# Nanobody variants against Sphingomonas acylphosphatase

Target, acylphosphatase from Sphingomonas: MAAHRIIVTGKVQGVGYRNWTVTRARVLGITGYVRNSGKSVEVVVSGDDAEVEKMIQLLHEGPALARVDNVEIHAANDARLKGFTKRLGA

Starting nanobody, numbered sequentially rather than by an antibody scheme: QWQLVESGGGLVQAGGSLRLSCTASGFTVSSNWMGWYRQTAGNEREWVAFIYRGGETSYADSVKGRFTISRDNAKNTVYLQMNSLKPEDTAVYYCATLRKYGSYTYSWGQGTPVTVSS

The two are predicted to dock like this:
């Protein structure tokens, strides 16, 4: 399965976005991780197309305190990811 | 080639209504995720509403209860019904879909401007 790197911009740090993302990804059976990246949030996802598309939709919503301005999608390496975790930021 | 053409924008008084249309070619709206975004000058595009392949819809908090996304598969068209319009709804509105070509990329229409006067 291909991996996708997703960059989320807006008021997305300090608002519970990463924990919210972990919960949604695990429900969908998506593997990967989420972390802060500069002022943005980086989400790397792998899974079946239908679940990944739903995850992309969910990332536009975010938790109640977030304001999502943009969701950019890029190709990522085909990594052997296990589970879905929160990682340290860059 | 995948194309999206928006129409229906214009000038409207606060409290009024508009219906935006987005006609697709090169793909079917019923088989794809479809969305509406909007952009004000100097800002990034922000999402407004989505309709997923199975018909589930989602809305930004700022438009919930006022805007409705829908589709007409026979016309290959997605609509945004905008009611109770406010001056802060003034923006260029864009229709979008996701296209998988290696990775997912957005396909955008040209945009249709909406101005809500007070």
């Amino acid at each position: 399965m291909a991996a996708h790197r997703i960059i989320v911009t807006g008021k997305v740090q300090g608002v519970g976005y990463r924990n919210w993302t972990v919960t949604r990804a695990r429900v969908l059976g998506i593997t990967g991780y989420v972390r802060n990246s500069g002022k943005s949030v980086e989400v790397v996802v792998s899974g079946d197309d239908a679940e990944v598309e739903k995850m992309i939709q969910l990332l536009h919503e975010g938790p109640a305190l977030a304001r999502v301005d943009n969701v950019e999608i890029h190709a990522a390496n085909d990594a052997r990811l296990k589970g879905f975790t929160k990682r340290l930021g860059a | 080639q995948w194309q999206l053409v928006e129409s229906g924008g214009g000038l409207v008084q606060a409290g009024g209504s508009l219906r935006l249309s987005c006609t697709a070619s090169g793909f079917t709206v019923s088989s794809n995720w479809m969305g509406w975004y909007r952009q004000t000058a100097g800002n990034e595009r922000e999402w407004v509403a989505f309709i997923y392949r199975g018909g589930e819809t989602s809305y930004a908090d700022s438009v919930k209860g006022r805007f409705t996304i829908s589709r007409d598969n026979a016309k290959n068209t997605v609509y945004l019904q905008m009611n109770s319009l406010k001056p802060e709804d003034t923006a260029v509105y864009y229709c979008a879909t996701l296209r998988k070509y290696g990775s997912y990329t957005y396909s955008w229409g040209q945009g249709t401007p909406v101005t809500v006067s007070s």

All structures here were computed rather than measured, so every effect on binding is a prediction.

Trial 1. The mutations R53D, L98F and K100L were predicted to be very harmful to the starting design. Binder R53 in CDR2 and K100 in CDR3 had formed salt bridges with target E53 and D49, respectively, while binder L98 lay against target I56. The variant could not be placed reliably, but removing positive charges and adding a negative one probably suited this acidic stretch of helix poorly.

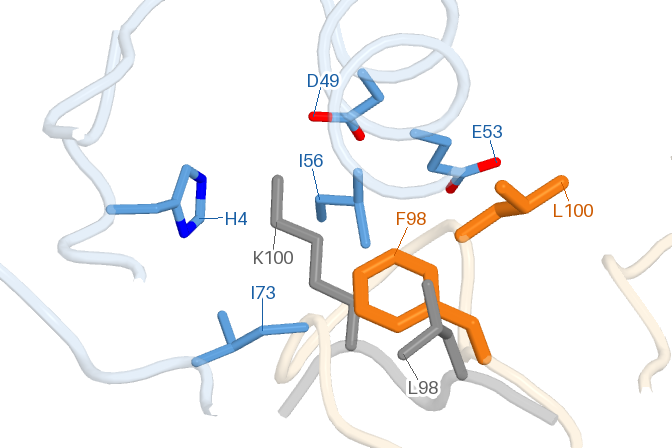
L98F and K100L overlaid on the earlier pose, with old side chains gray, new ones orange and target residues, including D49 and I56, blue. Here and below, any dashes link polar atoms that lie close in one sampled model; the text goes by what most predictions agree on, which may be fewer bonds.

Trial 2. S103Y and Y104W, both in CDR3, greatly improved predicted binding and gave a new running best. Binder Y103 traded serine's hydrogen bonds for broader packing over target strand residues H4, I73, H74 and A75. Binder W104 lost tyrosine's hydrogen bond to target E53 but bonded to target H4 and the D49 backbone, while still covering target V52 and I56. The added aromatic surface plausibly helped, though neither mutation was tested alone.

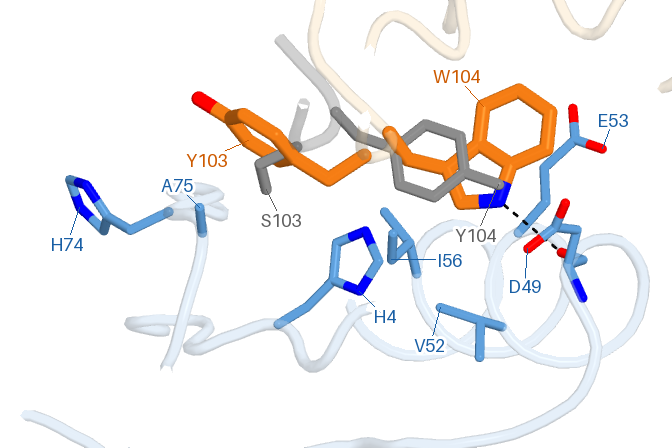
S103Y and Y104W among target H4, D49, V52, E53, I56, H74 and A75.

Trial 3. The calculation strongly disfavored S58R, K100Y and W104Y. Binder S58 had only grazed target E61, whereas binder K100 and W104 had both engaged target D49. No dependable pose emerged, but tyrosine cannot replace lysine's charge in a salt bridge, which may have contributed.

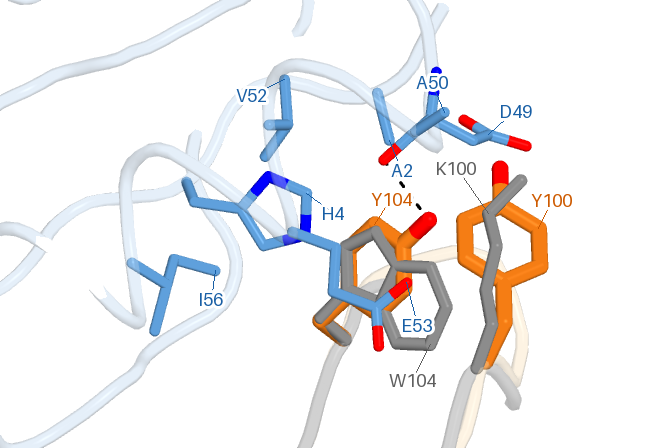
W104Y and K100Y near target H4, D49, V52 and E53.

Trial 4. With F50Y, R53G and L98Y, predicted binding was sharply reduced. Binder F50 had rested on target H60, and binder L98 on target I56. The new arrangement was uncertain, but glycine could not keep the salt bridge to target E53, and a bulky, more polar tyrosine may have fitted poorly beside target I56.

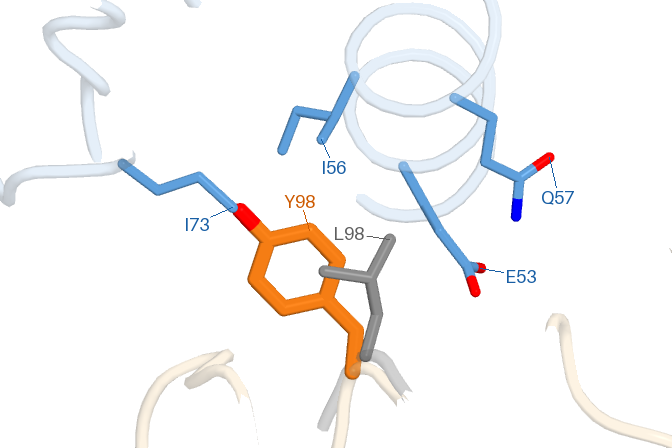
L98Y superimposed on the earlier pose beside target E53, I56, Q57 and I73.

Trial 5. R53Q, L98I and Y106W were strongly disfavored by the calculation. Binder Y106 had hydrogen-bonded to target H60 and the V71 backbone while leaning on target I73. Tryptophan lacks tyrosine's hydroxyl, and glutamine lacks the charge that had paired with target E53. Either loss could have mattered, but there was no trustworthy pose to inspect.

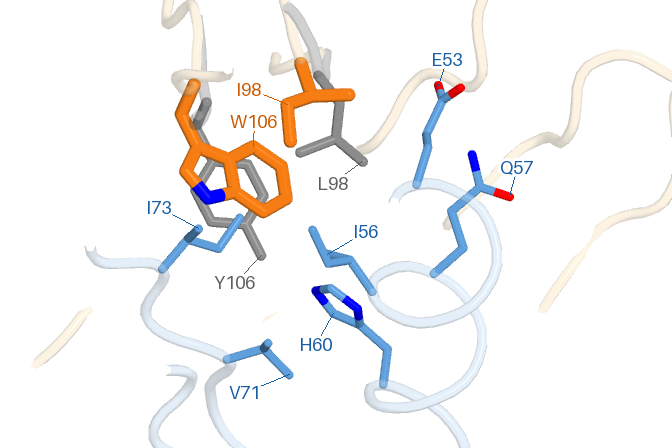
Y106W and L98I on the earlier pose, near target I56, H60, V71 and I73.

Trial 6. W33Y in CDR1, together with F50H and Y52D in CDR2, was predicted to be helpful, and the variant became the running best. Binder D52 exchanged tyrosine's contacts with target Q57 and E61 for a salt bridge to target K54. Binder H50 met both Q57 and H60 on the target helix, while binder Y33 retained only target Q57. The new charge pair may have outweighed packing lost elsewhere, but the gain belonged to the whole set.

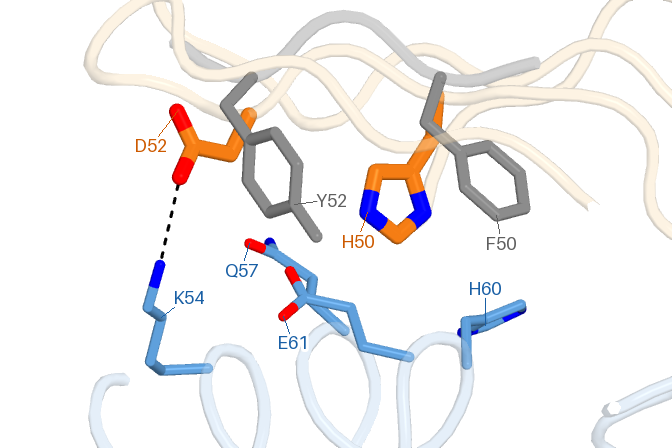
F50H and Y52D facing target K54, Q57, H60 and E61.

Trial 7. Combining R53T, S58D and L98I greatly reduced predicted binding. The model settled on no clear pose, so the old contacts offered the only clue. Threonine removed the binder's positive charge opposite target E53, and aspartate put a negative one where serine had touched target E61. Both probably worsened the electrostatic match.

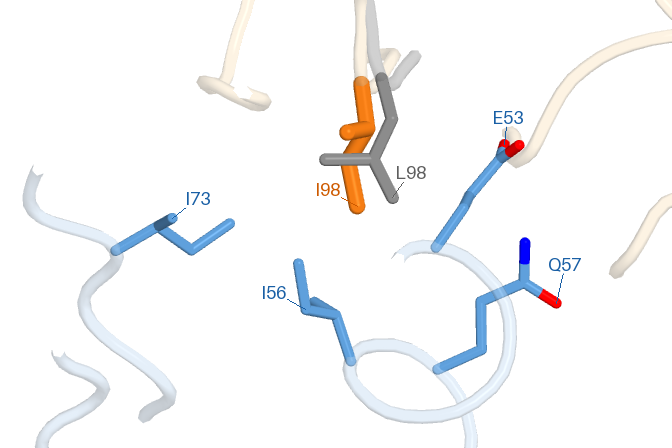
L98I with target E53, I56, Q57 and I73.

Trial 8. Y33R, D52A and Y106I were predicted to do considerable harm. Binder R33 gained a salt bridge to target E53, but binder A52 gave up the one to target K54. Binder I106 still touched target I73, yet its nonpolar side chain could not hydrogen-bond to target H60 or V71. Framework backbone bonds to target D69 and N70 also disappeared. The new ion pair apparently could not repay these losses.

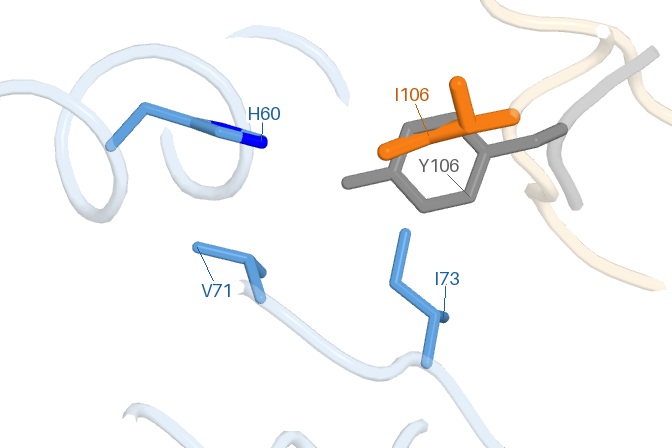
Y106I beside target H60, V71 and I73.

Trial 9. The calculation heavily disfavored D52T, L98V and Y103K. Binder D52 had paired with target K54, and binder Y103 had spread across the target strands around H4 and H74. Losing that charge and that flat ring was a plausible cause, although the variant's own contacts remained unresolved.

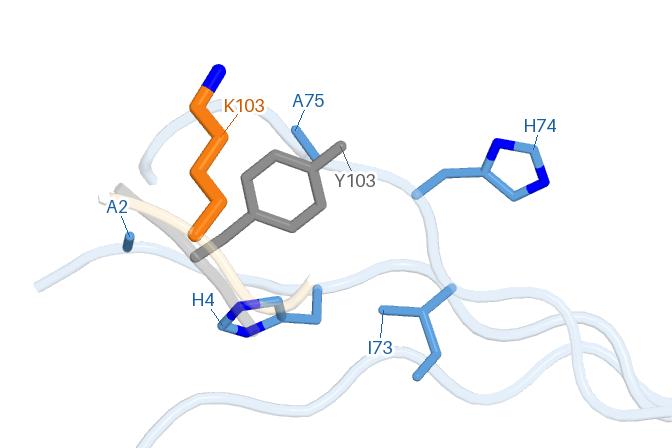
Y103K near target A2, H4, I73, H74 and A75.

Trial 10. H50Y, R53F and Y106R left predicted binding much reduced. They enlarged the ring facing target Q57 and H60, removed the partner charge for target E53, and put a flexible cation where tyrosine had linked target H60 and V71. Without a reliable pose, these possible causes could not be separated.

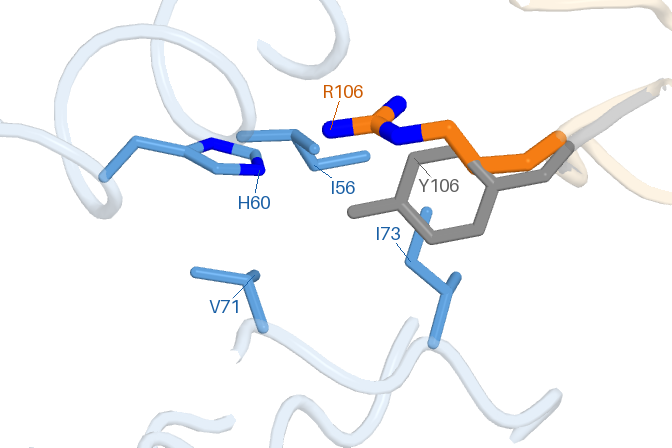
Y106R overlaid on the earlier pose, with target I56, H60, V71 and I73.

Trial 11. The pair S58I and W104Y was predicted to be very harmful. Binder Y104 reproduced tryptophan's contacts, and binder I58 still touched target E61, so the contacts did little to explain the result. A nonpolar side chain against glutamate may have been costly, as may a new approach between binder E46 and target D69, both negative.

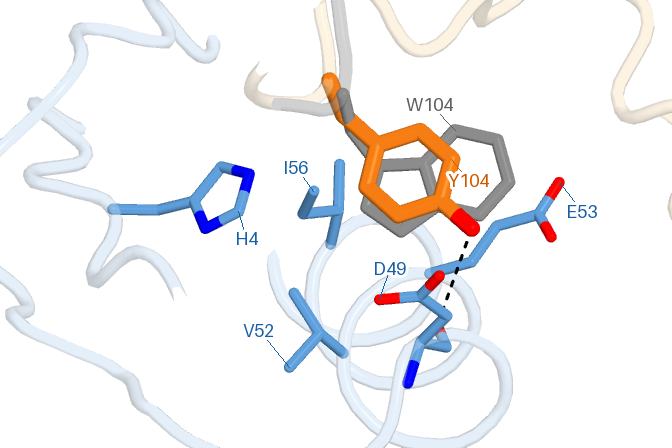
W104Y among target H4, D49, V52, E53 and I56.

Trial 12. H50S, D52Q and W104H were heavily disfavored by the calculation. Binder S50 and Q52 hydrogen-bonded to target Q57, at the expense of their predecessors' packing against target H60 and salt bridge to target K54. Binder H104 made polar contacts but no longer covered target V52 and I56. The nanobody also shifted, losing backbone bonds to target D69 and N70. New hydrogen bonds seemed a poor substitute for hydrophobic coverage.

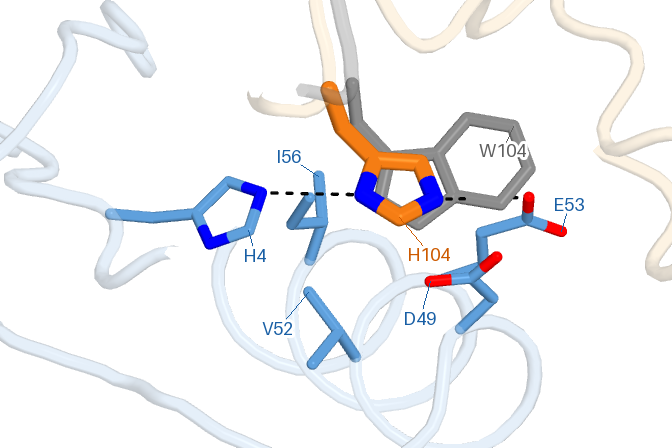
W104H beside target H4, D49, V52, E53 and I56.

Trial 13. After S58D, G102E and Y103K, predicted binding fell steeply. Binder D58 sat near target E61, where like charges would be expected to repel. Binder K103 reached target H4 and A75 but lost I73 and H74, while binder E102, like glycine before it, merely brushed target A2. Repulsion and thinner packing were the likeliest costs.

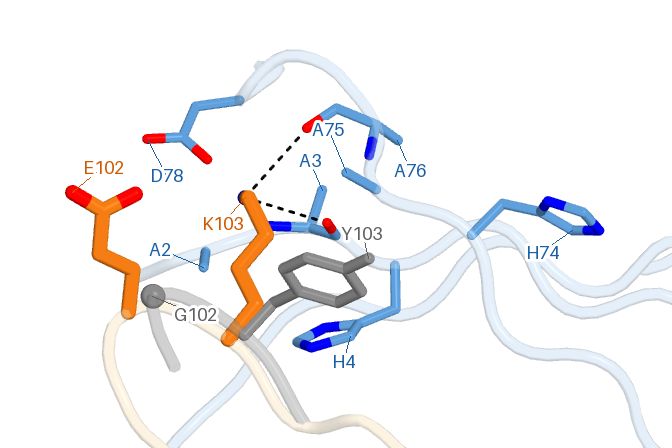
Y103K and G102E near target A2, H4, H74 and A75.

Trial 14. S58R, Y103S and W104Y were together predicted to be highly harmful. Binder R58 formed a salt bridge with target E61, and binder E56 gained one with target K54. However, binder S103 no longer reached target I73 and H74, and binder Y104 lost packing against target D49. As in trial 8, added charge pairs did not rescue the variant, perhaps because the ring at binder position 103 mattered more.

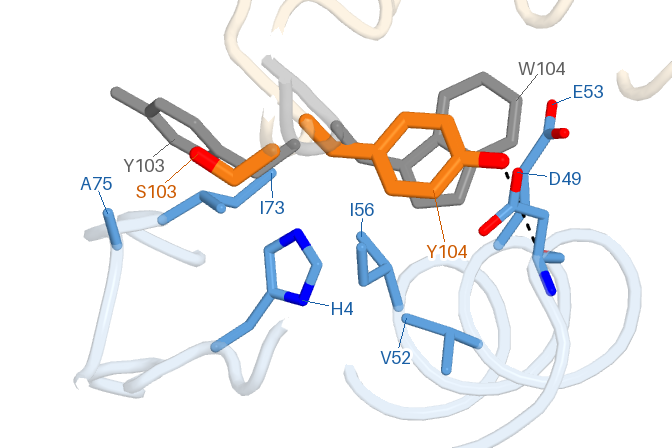
W104Y and Y103S with target H4, D49, I56, I73 and A75.

Trial 15. The calculation favored Y33W, H50I and W104Y, which were carried forward in the running best. Binder W33 lay against target H60, where tyrosine had touched target Q57, and binder I50 kept histidine's contacts with both. Binder Y104 preserved tryptophan's contacts and added a hydrogen bond to target E53, while framework W47 engaged target V68. Trial 11 had shared both W104Y and the approach of binder E46 to target D69, so its outcome more likely reflected S58I or the different neighboring residues.

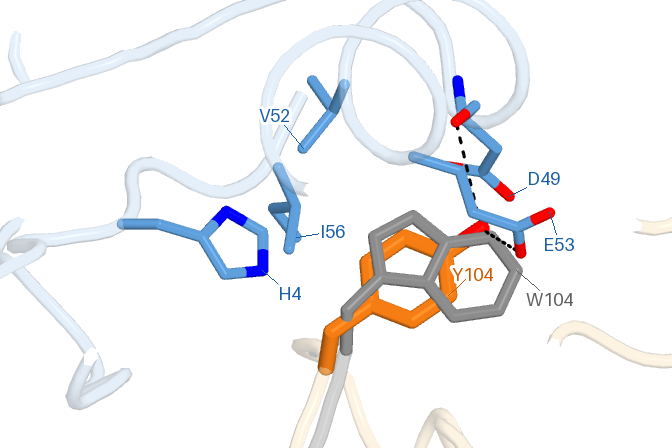
W104Y facing target H4, D49, V52, E53 and I56.

Trial 16. D52L, K100Y and Y103S caused a large drop in predicted binding. Binder L52 gained packing against target Q57, but binder Y100 only skimmed target D49, with no salt bridge, and binder S103 lost target H74. The weakened CDR3 contacts probably outweighed the local gain.

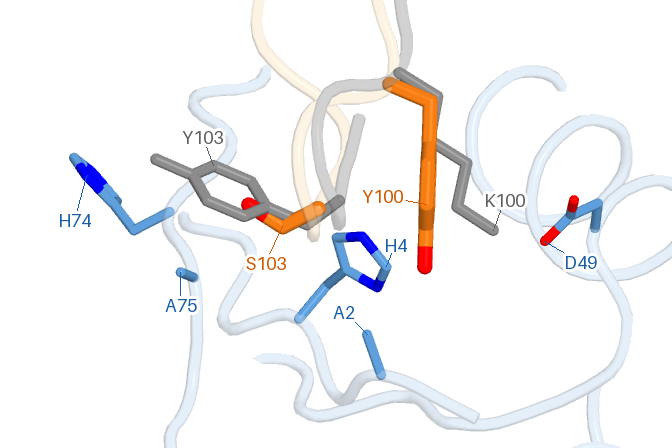
Y103S and K100Y near target A2, H4, D49, H74 and A75.

Trial 17. L98V, Y103A and Y104T were predicted to be severely harmful. Each shortened a CDR3 side chain, and the originals had together covered target V52 and I56 on the helix and H4, H74 and A75 on the strands. No convincing complex was obtained, consistent with too little bulk remaining to fill this surface.

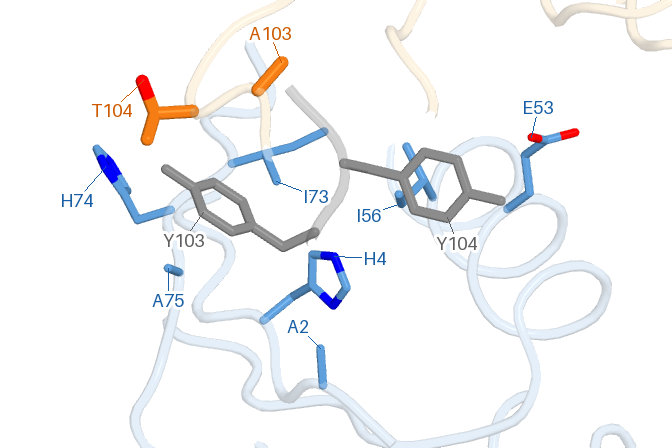
Y104T and Y103A on the earlier pose, near target H4, E53, I56, H74 and A75.

Trial 18. The calculation strongly disfavored I50L, S58Q and Y104R. Binder S58 had hydrogen-bonded to target Q57 and E61, and binder Y104 had shielded target V52 and I56. Although target acids lay nearby, arginine may have been a poor cover for that nonpolar patch, and glutamine may have been too long for serine's place. The pose was too uncertain to check either idea.

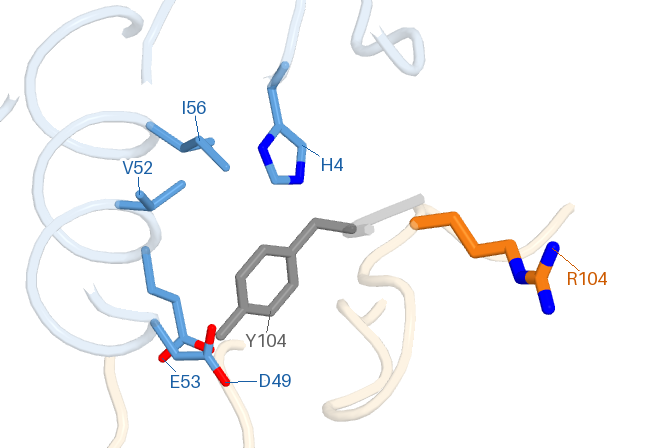
Y104R superimposed on the earlier pose among target H4, D49, V52, E53 and I56.

Trial 19. With D52T, T57V and K100T, predicted binding was greatly reduced. Binder T52 settled against target Q57 and binder V57 stayed peripheral, but binder T100 made no lasting contact. Loss of the salt bridge to target D49 was a likely cause, although the backbone bond from binder E56 to target Q57 also vanished.

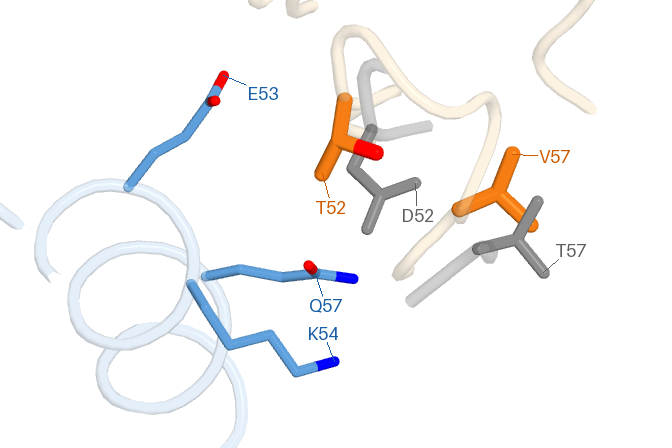
D52T and T57V beside target E53, K54 and Q57.

The best design overall came from trial 15. It differed from the start by F50I, Y52D and S103Y, and its predicted binding was far better, with a confidently modeled interface.

Final sequence: QWQLVESGGGLVQAGGSLRLSCTASGFTVSSNWMGWYRQTAGNEREWVAIIDRGGETSYADSVKGRFTISRDNAKNTVYLQMNSLKPEDTAVYYCATLRKYGYYTYSWGQGTPVTVSS

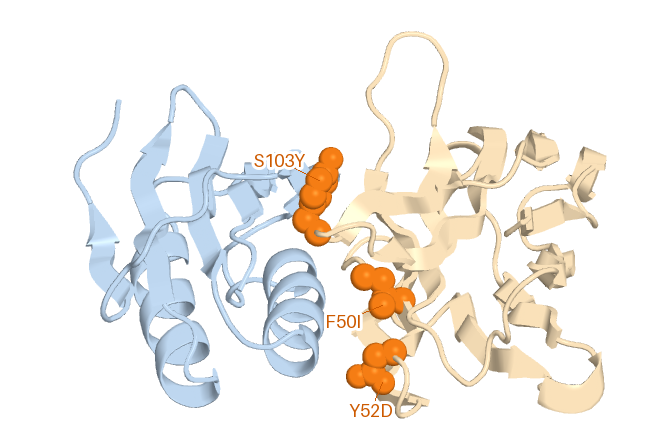
The whole final complex, with the target pale blue, the binder pale orange and side chains that differ from the start as orange spheres.

Against this target, the predictions favored an aromatic CDR3: tyrosine at binder 103 over the target strands, tyrosine or tryptophan at 104 over target V52 and I56, and tyrosine at 106 to bond with target H60 and the V71 backbone. They also favored keeping binder L98 beside target I56 and matching charges along the helix, with binder K100 opposite target D49, binder R53 opposite target E53, and acidic binder residues 52 and 56 near target K54. Around target H60, the preferred designs had an aromatic at binder 33, retained framework Y37 and W47, and accepted phenylalanine, histidine or isoleucine at 50. They all kept a small, neutral serine at binder 58 beside target E61.

The predictions argued against removing the binder's positive charges at 53 and 100, replacing L98 or S58, and exchanging the CDR3 rings at 103, 104 and 106 for smaller or charged side chains, even when a new salt bridge appeared elsewhere. Because mutations always came in groups, each of these single-position preferences remained an inference.